Antibody variants against a PPOX class F420-dependent oxidoreductase

Target, from Actinomycetes: MANDGTTGGTGSTLDRLSAGSYLLVTTYRRDGSAVPTPVWVVRDGDALGVWTVADSGKVKRIRNRADVQVAPCDVRGGRKGDDVPGTAELLDPAATEHYRALLARKYGLLGRLTLLGSRLRRGRQGTVGIRITLREGSASG

Starting antibody Fv: VH: QVQLQESGPGLVKPSQTLSLTCSFSGFSLATSDVMAGWIRQPSGKGLEWLAYIDYDDVKYYNPSLKSRLTISKDTSKNQVSLKITSVTAADTAVYFCARVVDGRTDYWGQGTLVTVSS VL: DIQMTQSTSSLSASVGDRVTITCRASQRIINTLAWYQQKPGKAVKLLIYYASNLASGVPSRFSGSGSGTDYTLTISSLQQEDFATYFCQQVSKNSVTFGQGTKLEIK

Here is the predicted structure of the unmutated complex.
């Protein structure tokens, strides 16, 4: 739906960040050191969606510190644009299932095979969705 | 033990529809989280993917052949079928049934030769 | 659409040789590369998945390696039963594509 009095800025940034296959999500250790991780990305309305292994370092780091930086990237994490600040939220199982559906739509056959393989290896509870909302007029990078 | 068995017509005339059926044993299409589908190999050529169908009945087709392909699943018979319309000599190949997990084909049928000839 | 190229169509070797078969993707791929063995009259057999994982029941002389665009299948000490055609395979968003195959023949 419409943003609070803002014309085009956040929507344009979300389009750019979700246009490619990969988002570089930078999470932080307790000592403040940065850990960039390339992940698949989907658009979730006014936010970005990520799906990942529930028992992973990035999930642990987000539980401790929800602020993140995001940038478009290639499969190896090479940045294709500037970092944008965001806030990460770990999702419950129902919302995570919605992200699986978004992944299947965006990534076609590869997405569907990856979701099925992950379900066989880890079960549905072994992965979690992360919703990333961009912070405060995250103007162009 | 997992087995895949193709059944096909052997010979099909040009412009007709080629129909193939694969019977699975050793696992259930109704309860297994796998894809199934078809790969072919024309004589003296490499392998060409045709179509997959997943547990939720979502279908994936080779884009270059999509307009001529129909894949379907009958879980009550533990079977997957493929139709190829408007066949030509280029559709002459050995057709393999496949079970697919995690981006790989872990079981293949032995293949069935289909010849398109007048 | 991602093309897989096996530049060598035929390779001659002797029993006991170390053999390397290569496969190149037209663009970077991730963890979805598999290797298959095909012999006349036999079902196609999966050897390697996710580029480097050995499939169940496959002898340990087979190994896979590579990343990005360049992938290899290695047979560390070739056996008589290993003379066959070998294919790589990848999965992309819209398609599955195979390399053209490399036929491994007795020298």
């Amino acid at each position: 739906m419409a943003n609070d009095g803002t014309t085009g800025g956040t929507g344009s940034t979300l389009d750019r960040l979700s246009a490619g296959s990969y988002l570089l999500v930078t999470t932080y250790r307790r000592d403040g050191s940065a850990v960039p991780t390339p992940v698949w990305v989907v658009r979730d309305g006014d936010a970005l969606g990520v799906w990942t292994v529930a028992d992973s370092g990035k999930v642990k780091r987000i539980r401790n510190r929800a602020d993140v930086q995001v940038a478009p990237c290639d499969v190896r994490g090479g940045r294709k644009g500037d970092d944008v600040p965001g806030t990460a939220e770990l999702l419950d199982p129902a919302a995570t299932e919605h992200y699986r559906a978004l992944l299947a739509r965006k990534y076609g056959l590869l997405g569907r095979l990856t979701l099925l393989g992950s379900r066989l290896r880890r079960g549905r509870q072994g992965t979690v969705g992360i919703r990333i909302t961009l912070r405060e007029g995250s103007a162009s990078g | 033990q997992v087995q895949l068995q193709e059944s096909g017509p052997g010979l099909v005339k040009p412009s007709q529809t080629l129909s193939l059926t694969c019977s699975f044993s050793g696992f259930s299409l109704a309860t297994s989280d796998v894809m199934a589908g078809w790969i072919r190999q024309p004589s003296g050529k490499g392998l060409e993917w045709l179509a997959y169908i997943d547990y939720d009945d979502v279908k994936y087709y080779n884009p270059s052949l999509k307009s001529r392909l129909t894949i379907s699943k009958d879980t009550s018979k533990n079977q997957v079928s493929l139709k190829i319309t408007s066949v030509t000599a280029a559709d002459t190949a050995v057709y393999f049934c496949a079970r697919v997990v995690d981006g790989r084909t872990d079981y293949w049928g032995q293949g069935t030769l289909v010849t398109v000839s007048s | 659409d991602i093309q897989m190229t096996q530049s060598t169509s035929s390779l001659s070797a002797s029993v006991g040789d170390r053999v390397t078969i290569t496969c190149r993707a037209s663009q970077r791929i991730i963890n979805t590369l598999a290797w298959y063995q095909q012999k006349p009259g036999k079902a196609v057999k999966l050897l390697i998945y996710y580029a480097s994982n050995l499939a169940s029941g496959v002898p340990s002389r087979f190994s896979g390696s590579g990343s990005g665009t360049d992938y290899t299948l290695t047979i560390s000490s070739l056996q008589q039963e290993d003379f066959a055609t070998y294919f790589c395979q990848q999965v992309s968003k819209n398609s599955v594509t195979f390399g053209q195959g490399t036929k491994l023949e007795i020298k």

The site is mainly a helical stretch of the target where leucines L109, L110, L113, L116 and L120 lie among arginines R112, R119 and R121, with the D74–R76 loop alongside. Antibody residues carry H: (heavy) or L: (light) and are numbered sequentially along each chain. Target residues have no prefix.

All structures and binding effects here are computed predictions, not measurements. Each mutant is made from and compared with the best design so far, called the parent.

1. Problem: Is the H:Y60V, L:S92L mutant predicted to be a poorer binder than the parent? Solution: Yes, a poorer binder. In the parent, H:Y60 of CDR-H2 rests against G108, L109 and R112, while L:S92 of CDR-L3 grazes L109 and L110. The mutant cannot be placed reliably. Lost ring packing or added bulk at L:92 could be responsible, and neither change is kept.

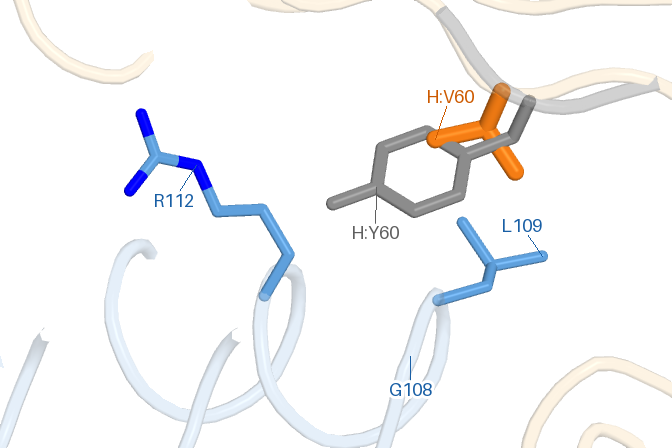
H:Y60V overlaid on the parent's pose, with the old side chain gray, the new one orange, and target G108, L109 and R112 blue. Here and below, any dashes link polar atoms that lie close in one sampled model; some don't hold up in repeat predictions, and the text doesn't count them.

2. Problem: Classify the predicted effect of H:M35E on affinity: enhancing, neutral or detrimental? Solution: Detrimental. The CDR-H1 methionine nestles among L109, R112, L113 and L116, and no dependable binding mode emerges with glutamate. Burying a charge among leucines probably costs more than pairing with R112 could repay. Methionine stays.

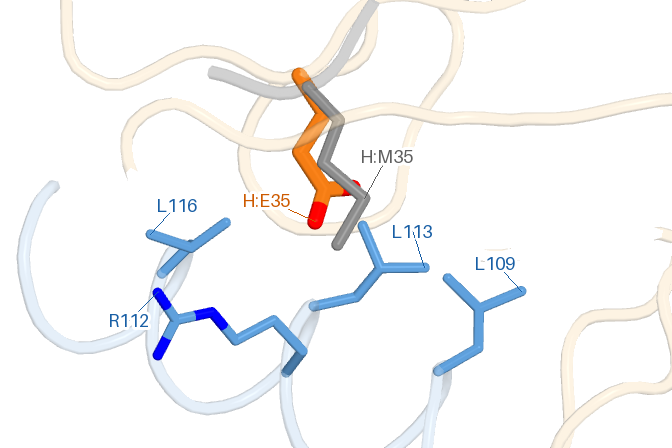
H:M35E overlaid on the parent's pose, beside target L109, R112, L113 and L116.

3. Problem: State how L:I30R with L:K93W alters the modelled interaction. Solution: It is diminished. L:I30 in CDR-L1 contacts V75, while L:K93 in CDR-L3 lies against Y107 and shares a backbone hydrogen bond with L109. The mutant's contacts are uncertain. Arginine may suit V75 poorly, or tryptophan may crowd the backbone pairing. Both changes are dropped.

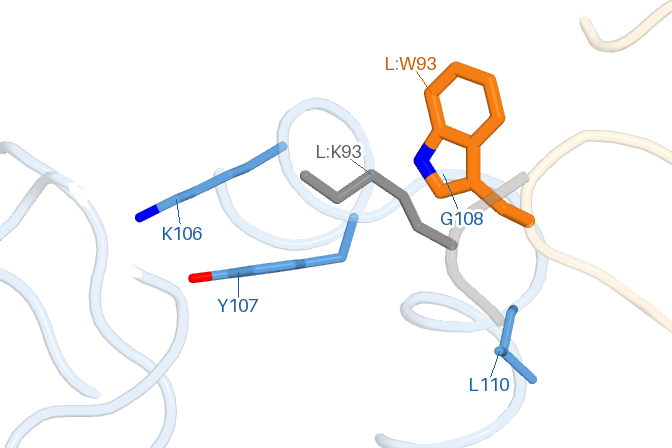
L:K93W with target K106, Y107, G108 and L110.

4. Problem: Report the expected binding outcome of H:D102W with L:K93T. Solution: Likely impaired relative to the parent. H:D102 in CDR-H3 sits against G117 and forms a salt bridge with R121. Tryptophan cannot make that bridge, and threonine may not reach Y107 as lysine does. With two changes and no trustworthy pose, the cause stays open. The parent stands.

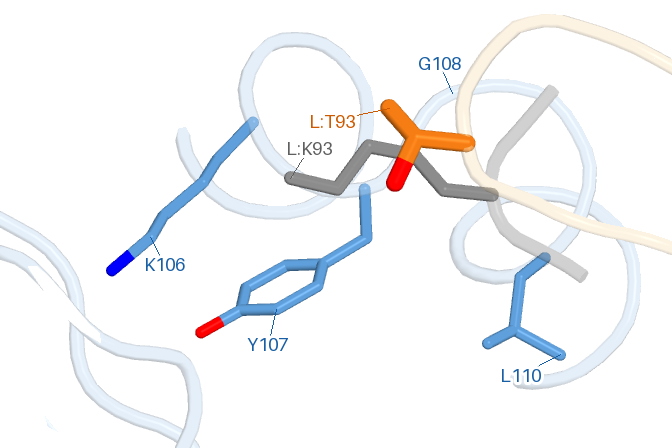
L:K93T with target K106, Y107, G108 and L110.

5. Problem: Is the L:S92K mutant expected to bind more poorly than the parent? Solution: Yes, more poorly. Serine only brushes L109 and L110, yet lysine leaves the complex without a clear arrangement. A long, charged side chain may fit badly beside these leucines on an already positive surface. Serine stays.

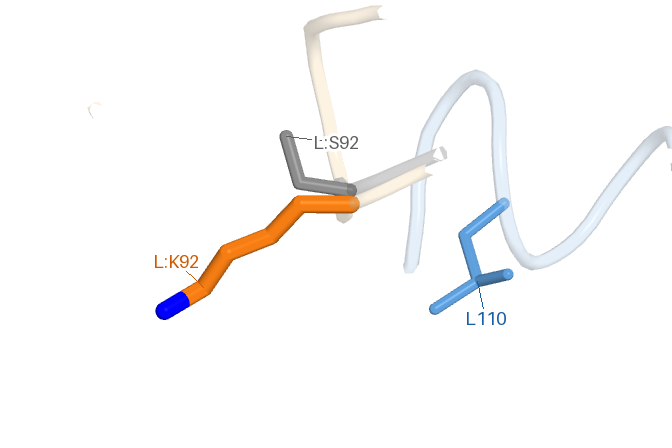
L:S92K beside target L110.

6. Problem: Is the computed effect of H:Y55I on affinity enhancing, neutral or detrimental? Solution: Strongly enhancing. The CDR-H2 tyrosine grazes R119, and isoleucine lightly touches R112, L116 and R119. A smaller aliphatic group may let the loop settle against the helix, but such faint contacts do not explain so large a gain. This mutant becomes the parent.

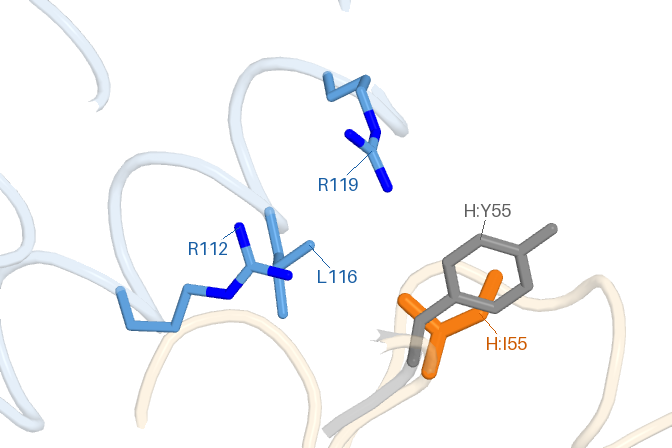
H:Y55I with target R112, L116 and R119.

7. Problem: State how H:D102I alters the predicted interaction. Solution: It is greatly diminished. Aspartate meets G117 and pairs with R121, whereas the mutant has no credible placement. Losing the salt bridge is a likely cause, perhaps compounded by a branched side chain close to the helix backbone. Aspartate is retained.

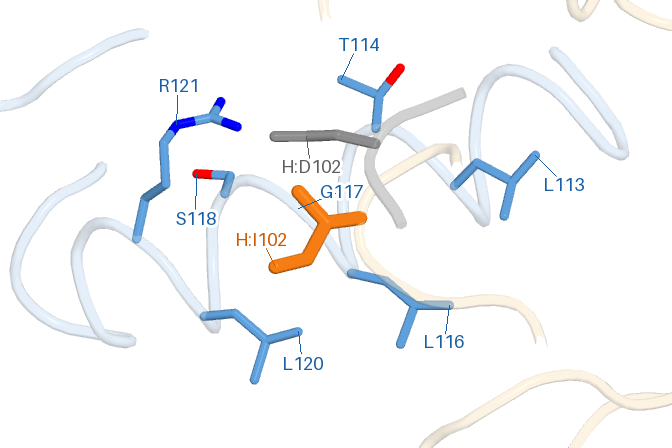
H:D102I with the target helix around G117, L120 and R121.

8. Problem: Report the expected binding outcome of L:V91T. Solution: Likely much impaired. The CDR-L3 valine contacts L109 and L110, but threonine keeps only L109. The two are similar in shape, so the loss probably reflects a hydroxyl in a nonpolar patch. A new salt bridge from H:D56 to R119 does not compensate, and valine stays.

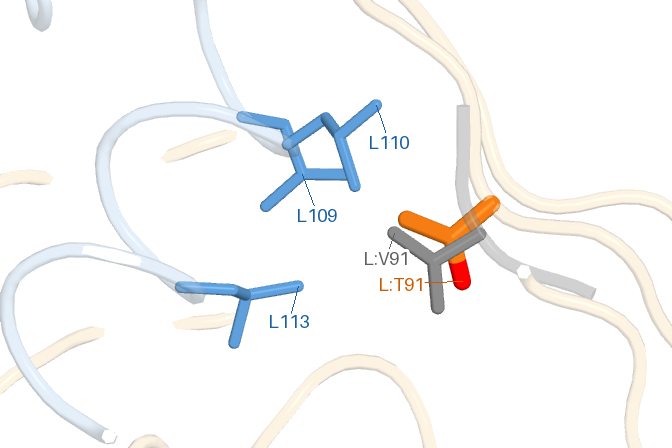
L:V91T with target L109, L110 and L113.

9. Problem: Is the L:I30G mutant predicted to be a poorer binder than the parent? Solution: No, a roughly equivalent one. Isoleucine lies against Y22, V75 and L110, while glycine makes no lasting contact. That packing apparently contributes little overall. The change is not adopted.

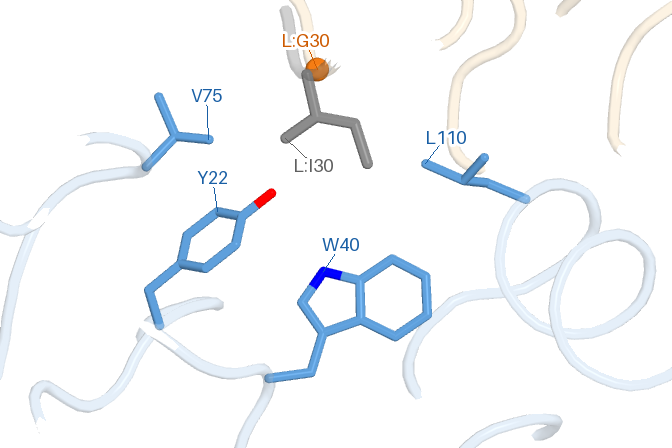
L:I30G with target Y22, W40, V75 and L110.

10. Problem: Classify the modelled effect of L:S92G on affinity: enhancing, neutral or detrimental? Solution: About neutral. Where serine skims L109 and L110, glycine forms a backbone hydrogen bond with L110. Elsewhere, L:S67 loses its hydrogen bond to R76, so gain and loss may cancel. The parent is unchanged.

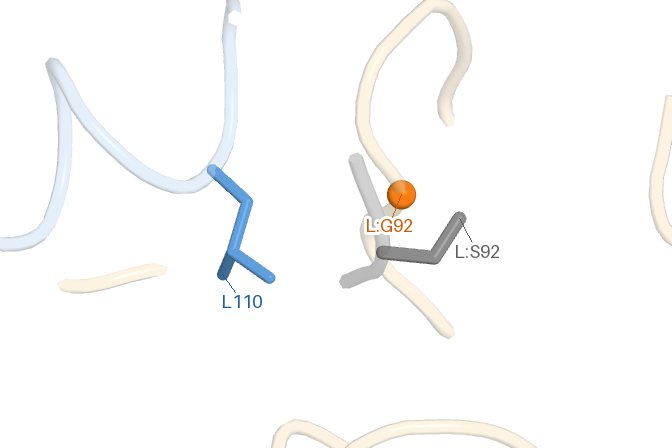
L:S92G beside target L110.

11. Problem: State how H:G103L alters the computed interaction. Solution: It is enhanced. Glycine in CDR-H3 scarcely reaches L113, whereas leucine presses against L110 and L113, and H:V100 now meets L113 too. Covering these leucines seems to outweigh the lost contacts of L:T32 with L110 and L:S67 with R76. H:G103L is carried forward.

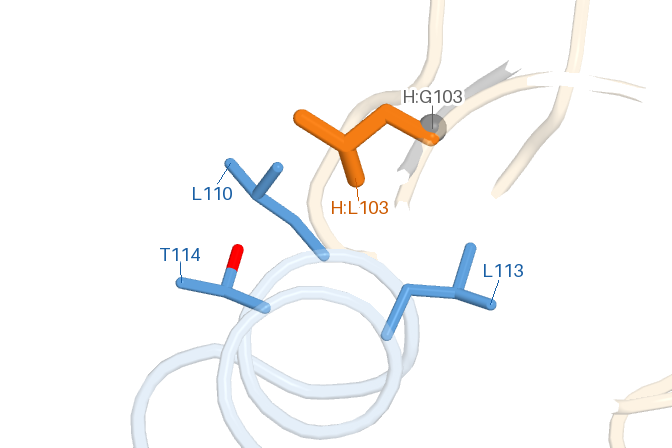
H:G103L with target L110, L113 and T114.

12. Problem: Report the expected binding outcome of H:D102M. Solution: Likely impaired relative to the parent. Methionine keeps the G117 contact and lies along L120 and R121, but gives up the salt bridge. Elsewhere, H:D33 reaches L120, H:D54 reaches L116 and H:D56 pairs with R119, while H:Y52 leaves L109. The added contacts appear to be worth less than the charge pairing with R121, so aspartate stays.

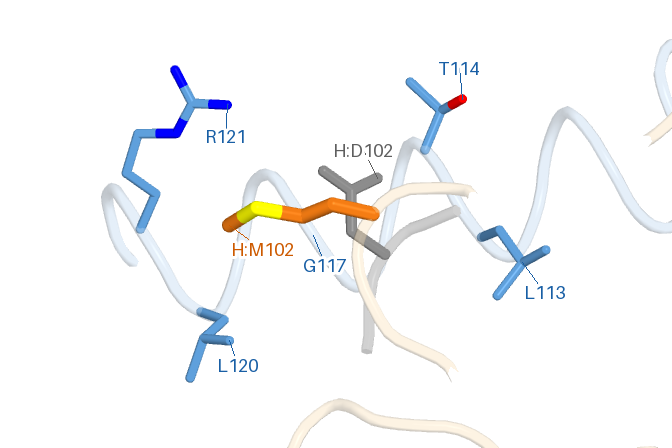
H:D102M with target L113, T114, G117, L120 and R121.

13. Problem: Is the L:I30G, L:T32N mutant predicted to bind more poorly than the parent? Solution: No, it is predicted to bind better. L:30 trades packing against V75 for a light touch on V75 and R76. Asparagine at L:32 brushes L110, where threonine has no steady contact, and H:D33 gains L116 and L120. L:I30G alone is neutral in an earlier parent, which hints at L:T32N or the combination, but L:T32N is never tested alone. Both changes are kept.

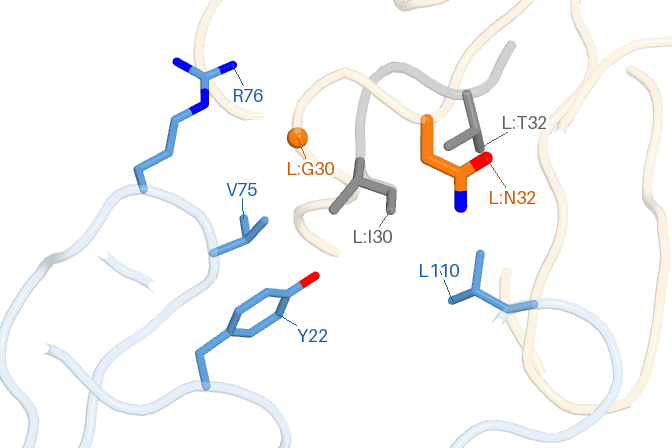
L:I30G and L:T32N with target Y22, V75, R76 and L110.

14. Problem: Is the predicted effect of H:Y60F on affinity enhancing, neutral or detrimental? Solution: Detrimental. Phenylalanine preserves tyrosine's contacts with L109 and R112 and adds G108, so the contacts do not explain the loss. The hydroxyl may suit the polar surroundings of R112. Tyrosine stays.

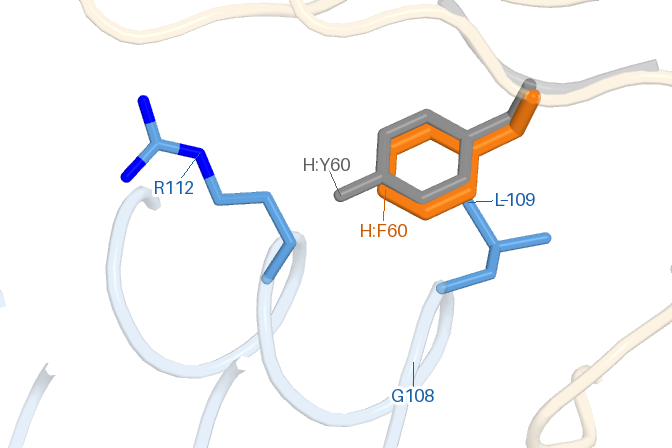
H:Y60F with target G108, L109 and R112.

15. Problem: State how H:M35Y with H:D102Y alters the modelled interaction. Solution: It is greatly diminished. Rings replace both the methionine among L109, R112, L113 and L116 and the aspartate paired with R121, and no reliable complex results. Crowding, loss of the salt bridge or both could be responsible. Neither change is kept.

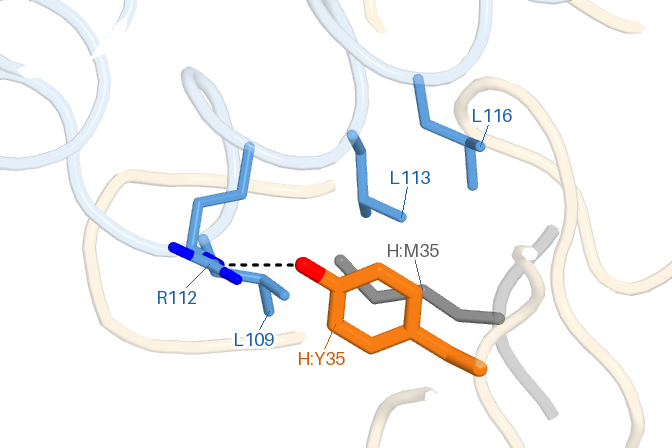
H:M35Y with target L109, R112, L113 and L116.

The best design overall carries H:Y55I, H:G103L, L:I30G and L:T32N. It has a confidently modelled interface and is predicted to bind far better than the start.

Final sequence: VH: QVQLQESGPGLVKPSQTLSLTCSFSGFSLATSDVMAGWIRQPSGKGLEWLAYIDIDDVKYYNPSLKSRLTISKDTSKNQVSLKITSVTAADTAVYFCARVVDLRTDYWGQGTLVTVSS VL: DIQMTQSTSSLSASVGDRVTITCRASQRIGNNLAWYQQKPGKAVKLLIYYASNLASGVPSRFSGSGSGTDYTLTISSLQQEDFATYFCQQVSKNSVTFGQGTKLEIK

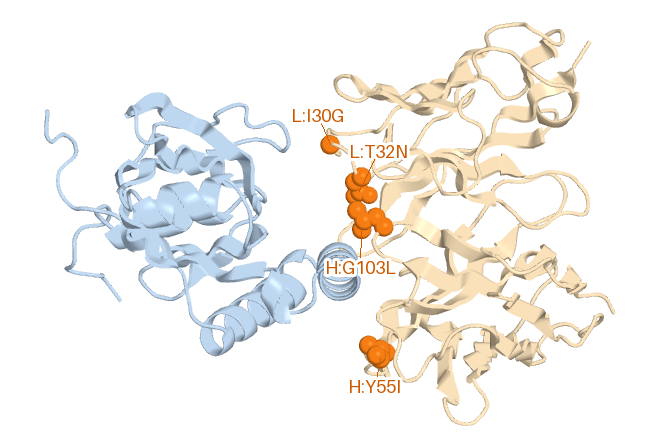
The final complex, with the target pale blue, the antibody pale orange and side chains that differ from the start as orange spheres.

The predictions favor a binder that covers the target's leucines with nonpolar side chains and meets its arginines with acidic ones. H:M35, H:L103 and L:V91 supply aliphatic packing, supported by H:W49, H:Y52 and H:Y60 around L109. H:D33 pairs with R119, H:D54 and H:D56 with R112, and H:D102 with R121. Backbone hydrogen bonds from L:S92 and L:K93 hold L110 and L109.

They also favor isoleucine over tyrosine at H:55, tyrosine over phenylalanine at H:60, a small residue at L:92, and glycine at L:30 together with asparagine at L:32. They argue against a negative charge at H:35, a polar group at L:91, lysine at L:92, and trading the H:D102 salt bridge for hydrophobic bulk.